# Substitutions in a nanobody modelled against a bacterial HhH-GPD DNA repair protein

The starting design is a 126-residue nanobody (VHH) that lies against helices and neighbouring loops of its target, a bacterial DNA repair protein of the HhH-GPD family. All structures and binding outcomes described here come from computation, not experiment.

Target sequence: MRSDRQRLLLDMYAAMSARLGPSGWWPGETPLEVAIGAVLTQNTAWGNVEKAIANLRDAGLLSDVGALLAASPQLVEACIRPSGYFRMKTTRLRDLMLFFDEACAGDLDALSASAGEDGDALRERLLSVKGIGPETADSILLYAFGHPSFVVDAYTRRILSRHGLLPEDVHYDEMRDFFMDVLDPDPVLYNEFHALIVRVAKGWCHKSRPDCAACPLGPFMEGCAC

Starting design: EVQLVESGGGVVQPGGSLRLSCAASGFTFRTYAEYWYRQAAGIERELIASITSDDGTSYVDSVKGRFTISRDNSENTMYLQMNSLRAEDTGLYYCAKLVVESSPRFRRHSTLIVVWGQGTLVTVSS

Backbone model:
């Protein structure tokens, strides 16, 4: 028998999905493009990430891991300037490309296949890359490699704490496990669940003055203040 | 593409019973859960019963003990047995499924969506 938490989470998912319709998913033509986008989107609006990706593509820098490694830092910085923090992100992209080169000789399909067997080990290795925190590592695992690793963030924290499901100061991994302990390890479920949470947080569960009466998750507000 | 058709609605006296059916057609790779919602006039749709793929069930307090959700996978049909009906049970009843969709309209990837039926009207009046 599935847990009460699993039923609650699936009911919340259905309520969000019914109101919002499908979110779509992380745009990218290859696992490499998606992984690069996961770094570029750090503290940046997605529209600017799309501009940076287009610049990198036009410069021939998205063909393989080696193309980015061989490019001058100045060229990469110029391409990704629309994403902001471009000097720091250039360093982070280089470190990530070095990781892919070392781990799989730049063959991300091979790395993705090994993640299907030991995704937790790959996660630990990604977390060892400087500038790659848990959210970015899980984003790469989920969106680039299709590995069922649930992505949580400040929007997730705000909704869960306001609904009284977890404390506001919960650690990232405990918040991630709140989902993964009871949900099937399905990247389709994880991808859209995270996207819907973000959309609800932006549309109704605002940082200040949330609109709980109109919120699709309003019916789930047992005993909490929204 | 999954299609859902409800049936079994109608007019019934207080204290009476109805059995709603939700026939599904079309293909899905996976169904996570199935639901009954109801909508009274002027109110948002309300989830009233759920059943997960492993037959776990949940009910809103107002229908517990009176309504039973079930399904017959061999007929691809879900049911809602409604007993001890009350006037406040009047409304439009919808079935829904939480399913994986792999249609080209969602780009290159599958997604998990809610698919709805068109609804069946239940009126409880003397």
């Amino acid at each position: 028998m599935r847990s009460d938490r699993q039923r609650l989470l699936l009911d919340m998912y259905a309520a969000m999905s019914a109101r919002l319709g499908p979110s779509g998913w992380w745009p990218g033509e290859t696992p490499l493009e998606v992984a690069i986008g996961a770094v570029l989107t750090q503290n940046t609006a997605w529209g600017n990430v799309e501009k940076a990706i287009a610049n990198l593509r036009d410069a021939g820098l998205l063909s393989d891991v080696g193309a980015l490694l061989a490019a001058s830092p100045q060229l990469v910085e110029a391409c990704i300037r629309p994403s902001g923090y471009f000097r720091m992100k250039t360093t982070r992209l280089r470190d990530l490309m070095l990781f892919f080169d070392e781990a799989c000789a730049g063959d991300l399909d091979a790395l993705s296949a090994s993640a299907g067997e030991d995704g937790d080990a790959l996660r630990e290795r990604l977390l060892s890359v400087k500038g790659i925190g848990p959210e970015t590592a899980d984003s790469i695992l989920l969106y680039a490699f299709g590995h069922p690793s649930f992505v949580v963030d400040a929007y997730t924290r705000r909704i869960l704490s306001r609904h009284g499901l977890l404390p506001e100061d919960v650690h990232y991994d405990e918040m991630r496990d709140f989902f993964m302990d009871v949900l099937d390890p399905d990247p389709v479920l994880y991808n859209e669940f995270h996207a819907l949470i973000v959309r609800v947080a932006k549309g109704w569960c605002h940082k200040s003055r949330p609109d709980c009466a109109a919120c699709p998750l309003g019916p789930f507000m047992e005993g909490c203040a929204c | 593409e999954v299609q859902l058709v409800e049936s079994g609605g109608g007019v019934v006296q207080p204290g009476g019973s109805l059995r709603l059916s939700c026939a599904a057609s079309g293909f899905t790779f996976r169904t996570y859960a199935e639901y009954w919602y109801r909508q009274a006039a002027g109110i948002e749709r309300e989830l009233i019963a759920s059943i997960t793929s492993d037959d776990g069930t949940s009910y809103v307090d107002s229908v517990k003990g009176r309504f039973t959700i079930s399904r017959d996978n061999s007929e691809n049909t879900m049911y809602l047995q409604m007993n001890s009906l009350r006037a406040e049970d009047t409304g439009l009843y919808y079935c829904a499924k939480l399913v994986v969709e792999s249609s080209p309209r969602f780009r290159r990837h599958s997604t998990l969506i809610v698919v709805w039926g068109q609804g069946t009207l239940v009126t409880v009046s003397s």

Residues are numbered sequentially along each chain, not by an antibody scheme. In CDR3, Leu98 and Leu112 rest against target Tyr13, with Leu112 also reaching target Leu189, while Ile113 and Val114 meet target Pro22 and Ala14, respectively. In CDR1, Arg30 forms salt bridges with target Asp184 and Asp186, and Tyr32 hydrogen-bonds to the latter. Binder Tyr35, Leu47, Thr52 and Trp116 line the target helix from Arg7 to Ala18.

Each trial makes substitutions in the parent, the best binder design so far, and is compared with it.

## 1. Tyr32Gly and Thr111Val

Combining Tyr32Gly in CDR1 with Thr111Val in CDR3 is predicted to be severely damaging, and the parent is kept. The variant cannot be placed reliably on the target. Glycine removes a ring that lies against target Asp186 and Leu189, along with its hydrogen bond, whereas Thr111 only grazes target Pro22, Val188 and Glu192. Losing the tyrosine is a plausible cause, but the two effects are not separated.

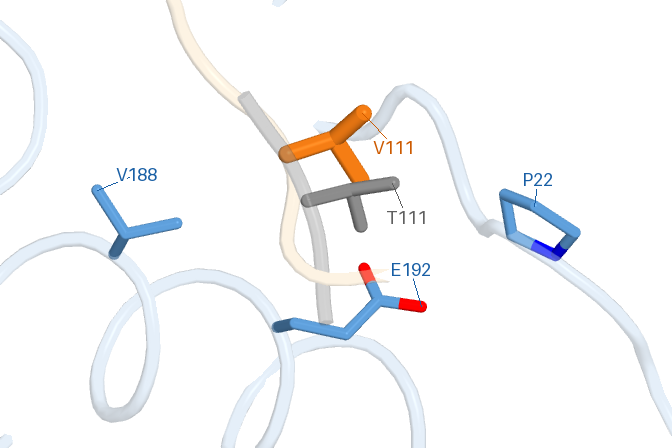
Thr111Val near target Pro22, Val188 and Glu192, with the old side chain gray, the new one orange and target residues blue. Here and below, any dashes link polar atoms that lie close in one sampled model; the text follows the consensus of the predictions, so the two can differ.

## 2. Asp54Glu

With Asp54Glu in CDR2, predicted binding is essentially unchanged, and the substitution is not adopted. Asp54 forms a salt bridge with target Arg2 and a hydrogen bond to its backbone. The longer glutamate gives up both and sits near the like charge of target Asp184, so the Arg2 pairing seems to contribute little.

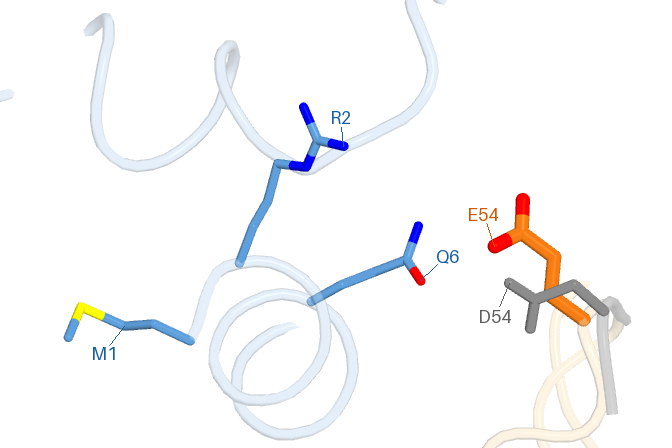
Asp54Glu with target Met1, Arg2 and Gln6.

## 3. Leu112Lys

Leu112Lys in CDR3 brings a large predicted loss and is discarded. Leucine nestles against target Tyr13 and Leu189, and its backbone hydrogen-bonds to Tyr13. With lysine, no dependable pose emerges, probably because a charged group is costly to bury on this largely nonpolar patch.

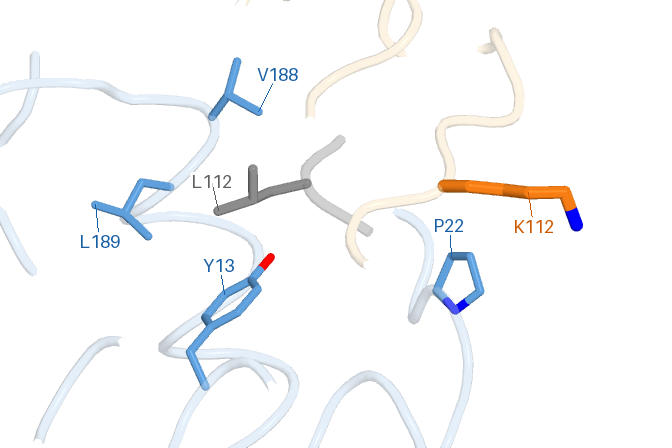
Leu112Lys laid onto the parent's pose, with target Tyr13, Pro22, Val188 and Leu189.

## 4. His109Val

The CDR3 substitution His109Val ranks worse, so the parent stays. His109 has no stable contact with the target, yet the variant's placement becomes uncertain. The contacts do not explain this result, although a β-branched residue could alter the loop's shape.

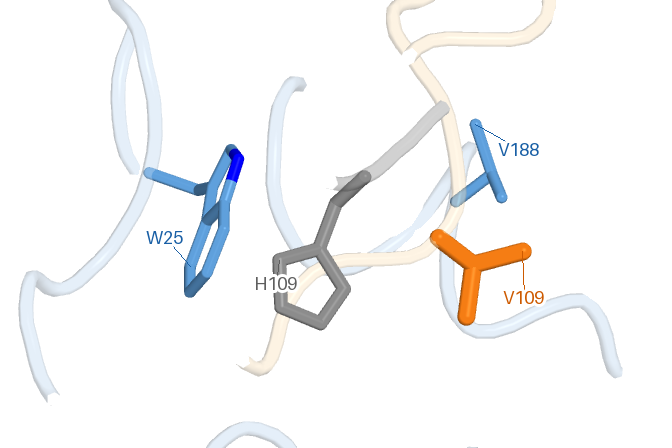
His109Val laid onto the parent's pose, with target Trp25 and Val188.

## 5. Asp54Ile and Leu98Tyr

Together, Asp54Ile in CDR2 and Leu98Tyr in CDR3 are expected to hurt badly, and neither is kept. No convincing complex is obtained. Isoleucine cannot form the salt bridge to target Arg2, and tyrosine may be too bulky where leucine meets target Tyr13. Since the bridge appears dispensable in trial 2, crowding is plausible, though neither substitution is tested alone.

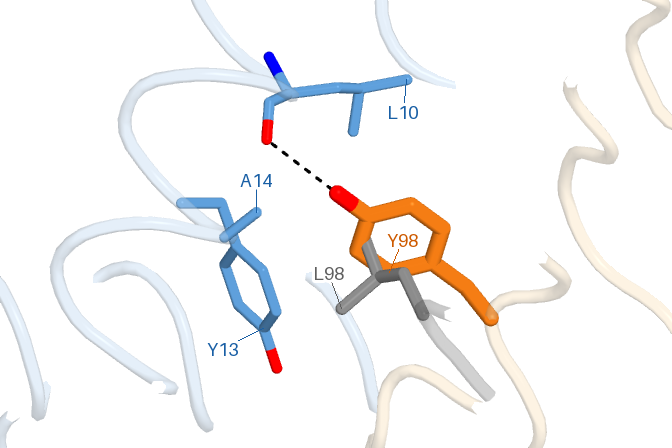
Leu98Tyr with target Leu10, Tyr13 and Ala14.

## 6. Gly56Phe and Leu98Met

Pairing Gly56Phe in CDR2 with Leu98Met in CDR3 sharply reduces predicted binding, leaving the parent in place. The variant lacks a trustworthy pose. Gly56 only brushes target Arg7, but phenylalanine may crowd that spot or strain the loop. Flexible methionine may also fit target Tyr13 less snugly than leucine does.

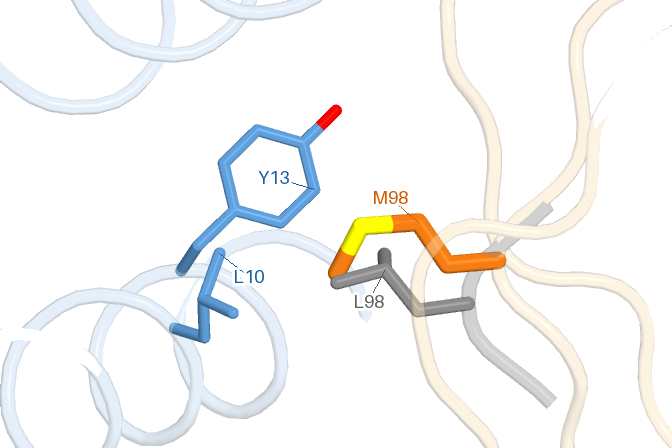
Leu98Met with target Leu10 and Tyr13.

## 7. His109Arg and Leu112Val

His109Arg and Leu112Val, both in CDR3, give a large predicted gain and are carried forward. Arg109 lies against target Trp26, where histidine had no consistent partner. Val112 preserves the backbone hydrogen bond to target Tyr13 and the packing against Tyr13 and Leu189, and adds target Val188. Arginine's flat guanidinium group suits aromatic surfaces, and compact valine may seat the loop more closely. Either or both could account for the gain.

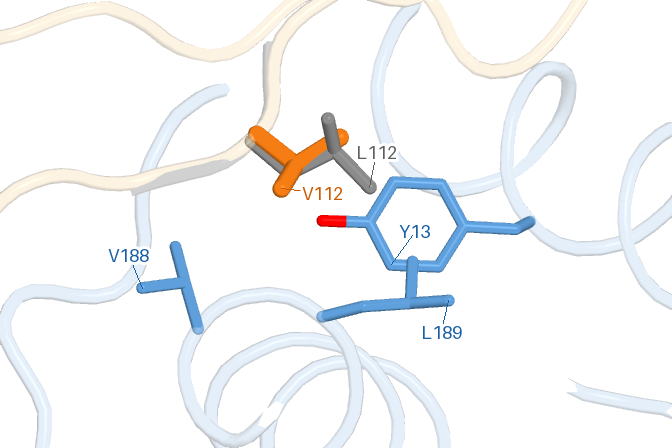
Leu112Val with target Tyr13, Val188 and Leu189.

## 8. Leu98Asp

Leu98Asp in CDR3 ranks worse than the new parent and is dropped. Aspartate replaces nonpolar contact with target Tyr13 by hydrogen bonds to target Tyr13 and Ser17, and the nanobody shifts. Binder Tyr32 gains contacts with target Tyr13 and the Leu189 backbone, while binder Tyr35 reaches target Ala18 but loses its hydrogen bond to the target Leu10 backbone. Binder Thr52 and Ser110 leave target Arg7 and Val188, respectively. The new bonds apparently do not repay the lost contacts and the cost of stripping water from a carboxylate.

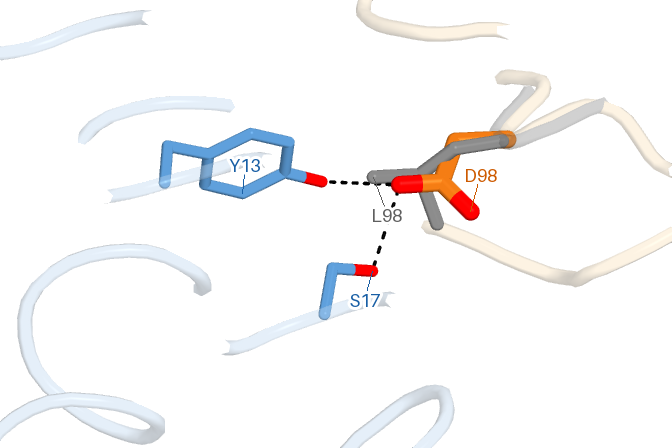
Leu98Asp with target Tyr13 and Ser17, the parent laid onto the new pose.

## 9. Phe29Ser

Phe29Ser in CDR1 is predicted to be advantageous and becomes part of the parent. Neither residue touches the target consistently, so direct contacts offer no explanation. An indirect effect on the loop carrying binder Arg30 and Tyr32 is possible.

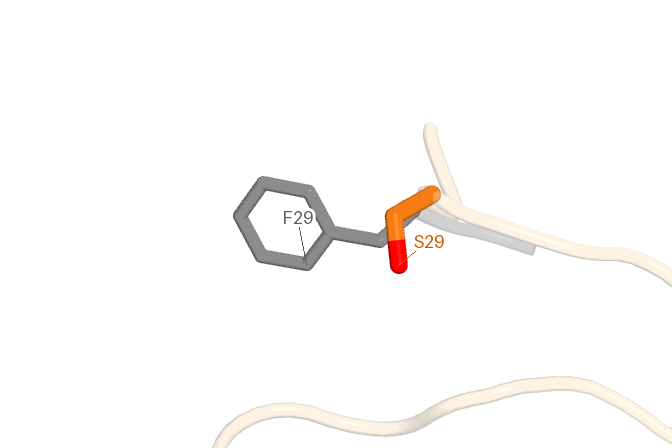
Phe29Ser, with no target residue close enough to be drawn.

## 10. Val112Tyr and Val114Asn

The CDR3 pair Val112Tyr and Val114Asn ranks far worse and is rejected. In the parent, Val112 fits against target Tyr13, Val188 and Leu189, and Val114 covers target Ala14. The variant has no well-defined placement. Tyrosine may overfill the first site, and polar asparagine may be a poor match for the methyl group at the second.

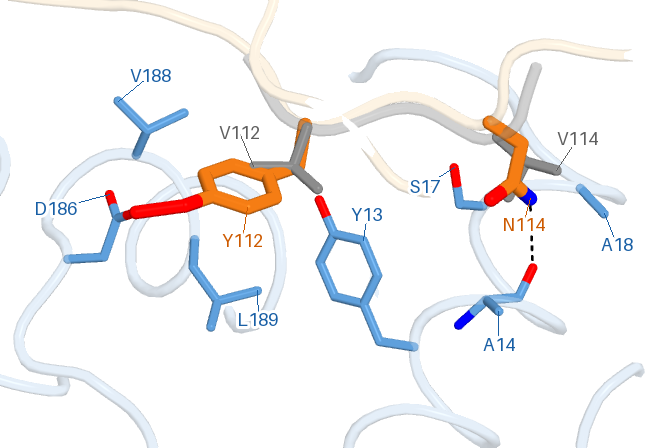
Val112Tyr and Val114Asn with target residues including Tyr13, Ala14, Val188 and Leu189.

## 11. Thr111Val and Val112Ala

Thr111Val with Val112Ala, in CDR3, is predicted to be tolerated, but without a gain the parent stands. Ala112 retains the backbone hydrogen bond and packing with target Tyr13 while losing target Val188 and Leu189. Val111 now leans on target Glu192, which may compensate. Binder Arg30 also stops packing against target Asp184. Tolerance of Val111 here points toward Tyr32Gly as the problem in trial 1, although the backgrounds differ.

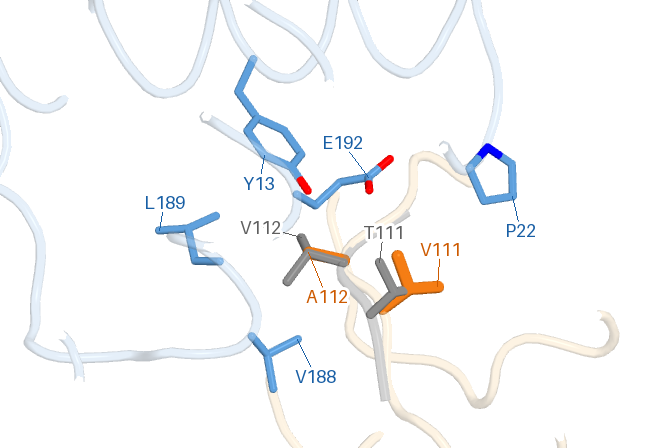
Thr111Val and Val112Ala with target Tyr13, Pro22, Val188, Leu189 and Glu192.

## 12. Arg108Gln and Ile113Tyr

With Arg108Gln and Ile113Tyr in CDR3, predicted binding is greatly reduced, and the parent is retained. Position 108 has no lasting target contact before or after. Tyr113 gives up isoleucine's contact with target Pro22 and merely skims target Ser17. That is the likelier cause, though removing the charge at 108 could contribute. Binder Arg30 again loses its packing against target Asp184, which also happens without a net penalty in trial 11.

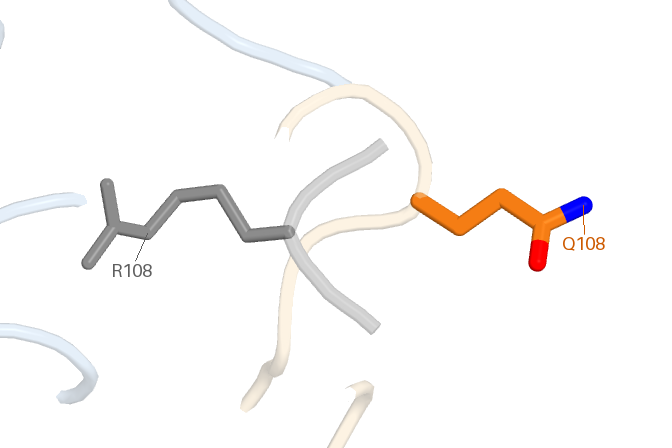
Arg108Gln, with the parent laid onto the new pose and no target residue near enough to be drawn.

## 13. Arg107Ser and Thr111Arg

Arg107Ser plus Thr111Arg, both in CDR3, produces a large predicted loss and is set aside. Serine abolishes the salt bridge from binder Arg107 to target Glu29. Arg111 settles against target Pro22 without forming a replacement bridge, and packing between binder Arg30 and target Asp184 is lost. Net charge is conserved, suggesting that the arginine's location matters, though either substitution could be responsible.

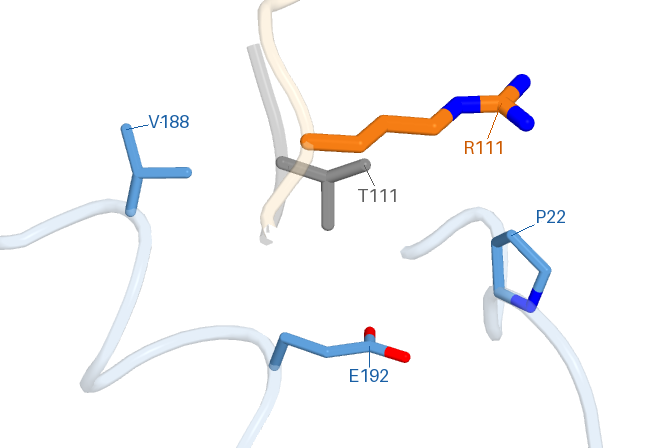
Thr111Arg with target Pro22, Val188 and Glu192.

## 14. Thr111Tyr

Thr111Tyr in CDR3 is expected to hurt and is not adopted. Where threonine makes only glancing contacts, tyrosine presses against target Pro22 and Glu192 and hydrogen-bonds to the backbone of target Gly24. However, binder Ser110 loses contact with target Val188. The large ring may gain its own interactions by displacing the adjacent loop.

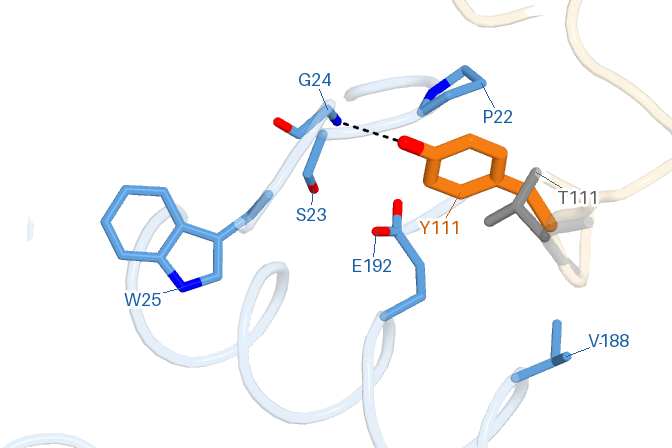
Thr111Tyr with target residues including Pro22, Gly24, Val188 and Glu192.

## The final design and what the target favors

The best design is the one from trial 9, carrying Phe29Ser, His109Arg and Leu112Val. It ranks far better than the start, and its interface is predicted with confidence.

Final design: EVQLVESGGGVVQPGGSLRLSCAASGFTSRTYAEYWYRQAAGIERELIASITSDDGTSYVDSVKGRFTISRDNSENTMYLQMNSLRAEDTGLYYCAKLVVESSPRFRRRSTVIVVWGQGTLVTVSS

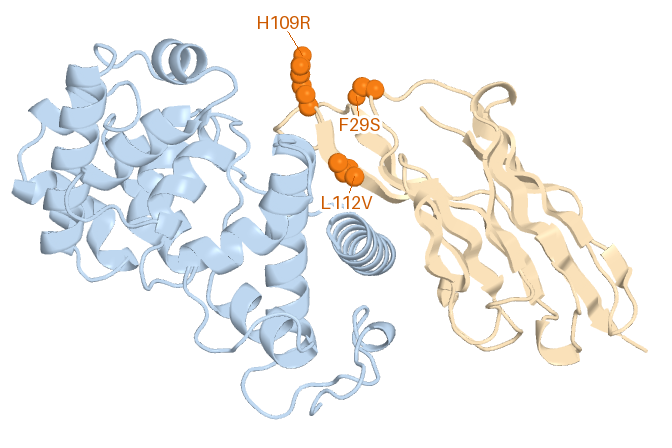
The final complex, with the target pale blue, the binder pale orange and the side chains that differ from the start as orange spheres.

The predictions favor a compact, nonpolar CDR3 surface: binder Leu98 against target Tyr13, Val112 against target Tyr13, Val188 and Leu189, Ile113 against target Pro22, and Val114 against target Ala14. Polar contacts surround this core. Binder Arg30 pairs with target Asp184 and Asp186, binder Arg107 with target Glu29, and binder Tyr32 and Tyr35 hydrogen-bond to target Asp186 and the Leu10 backbone. Most of these positions are not tested individually. Arginine at binder position 109 is favored together with Val112, and serine at 29 is favored despite lacking steady contact.

The predictions argue against lysine at binder position 112, aspartate at 98, tyrosine at 111 and valine at 109. Paired substitutions also caution against putting aromatic rings in the aliphatic core or removing binder Tyr32 or Arg107. On this surface, modelled binding appears to benefit more from a close nonpolar fit than from extra hydrogen bonds that disturb neighbouring contacts.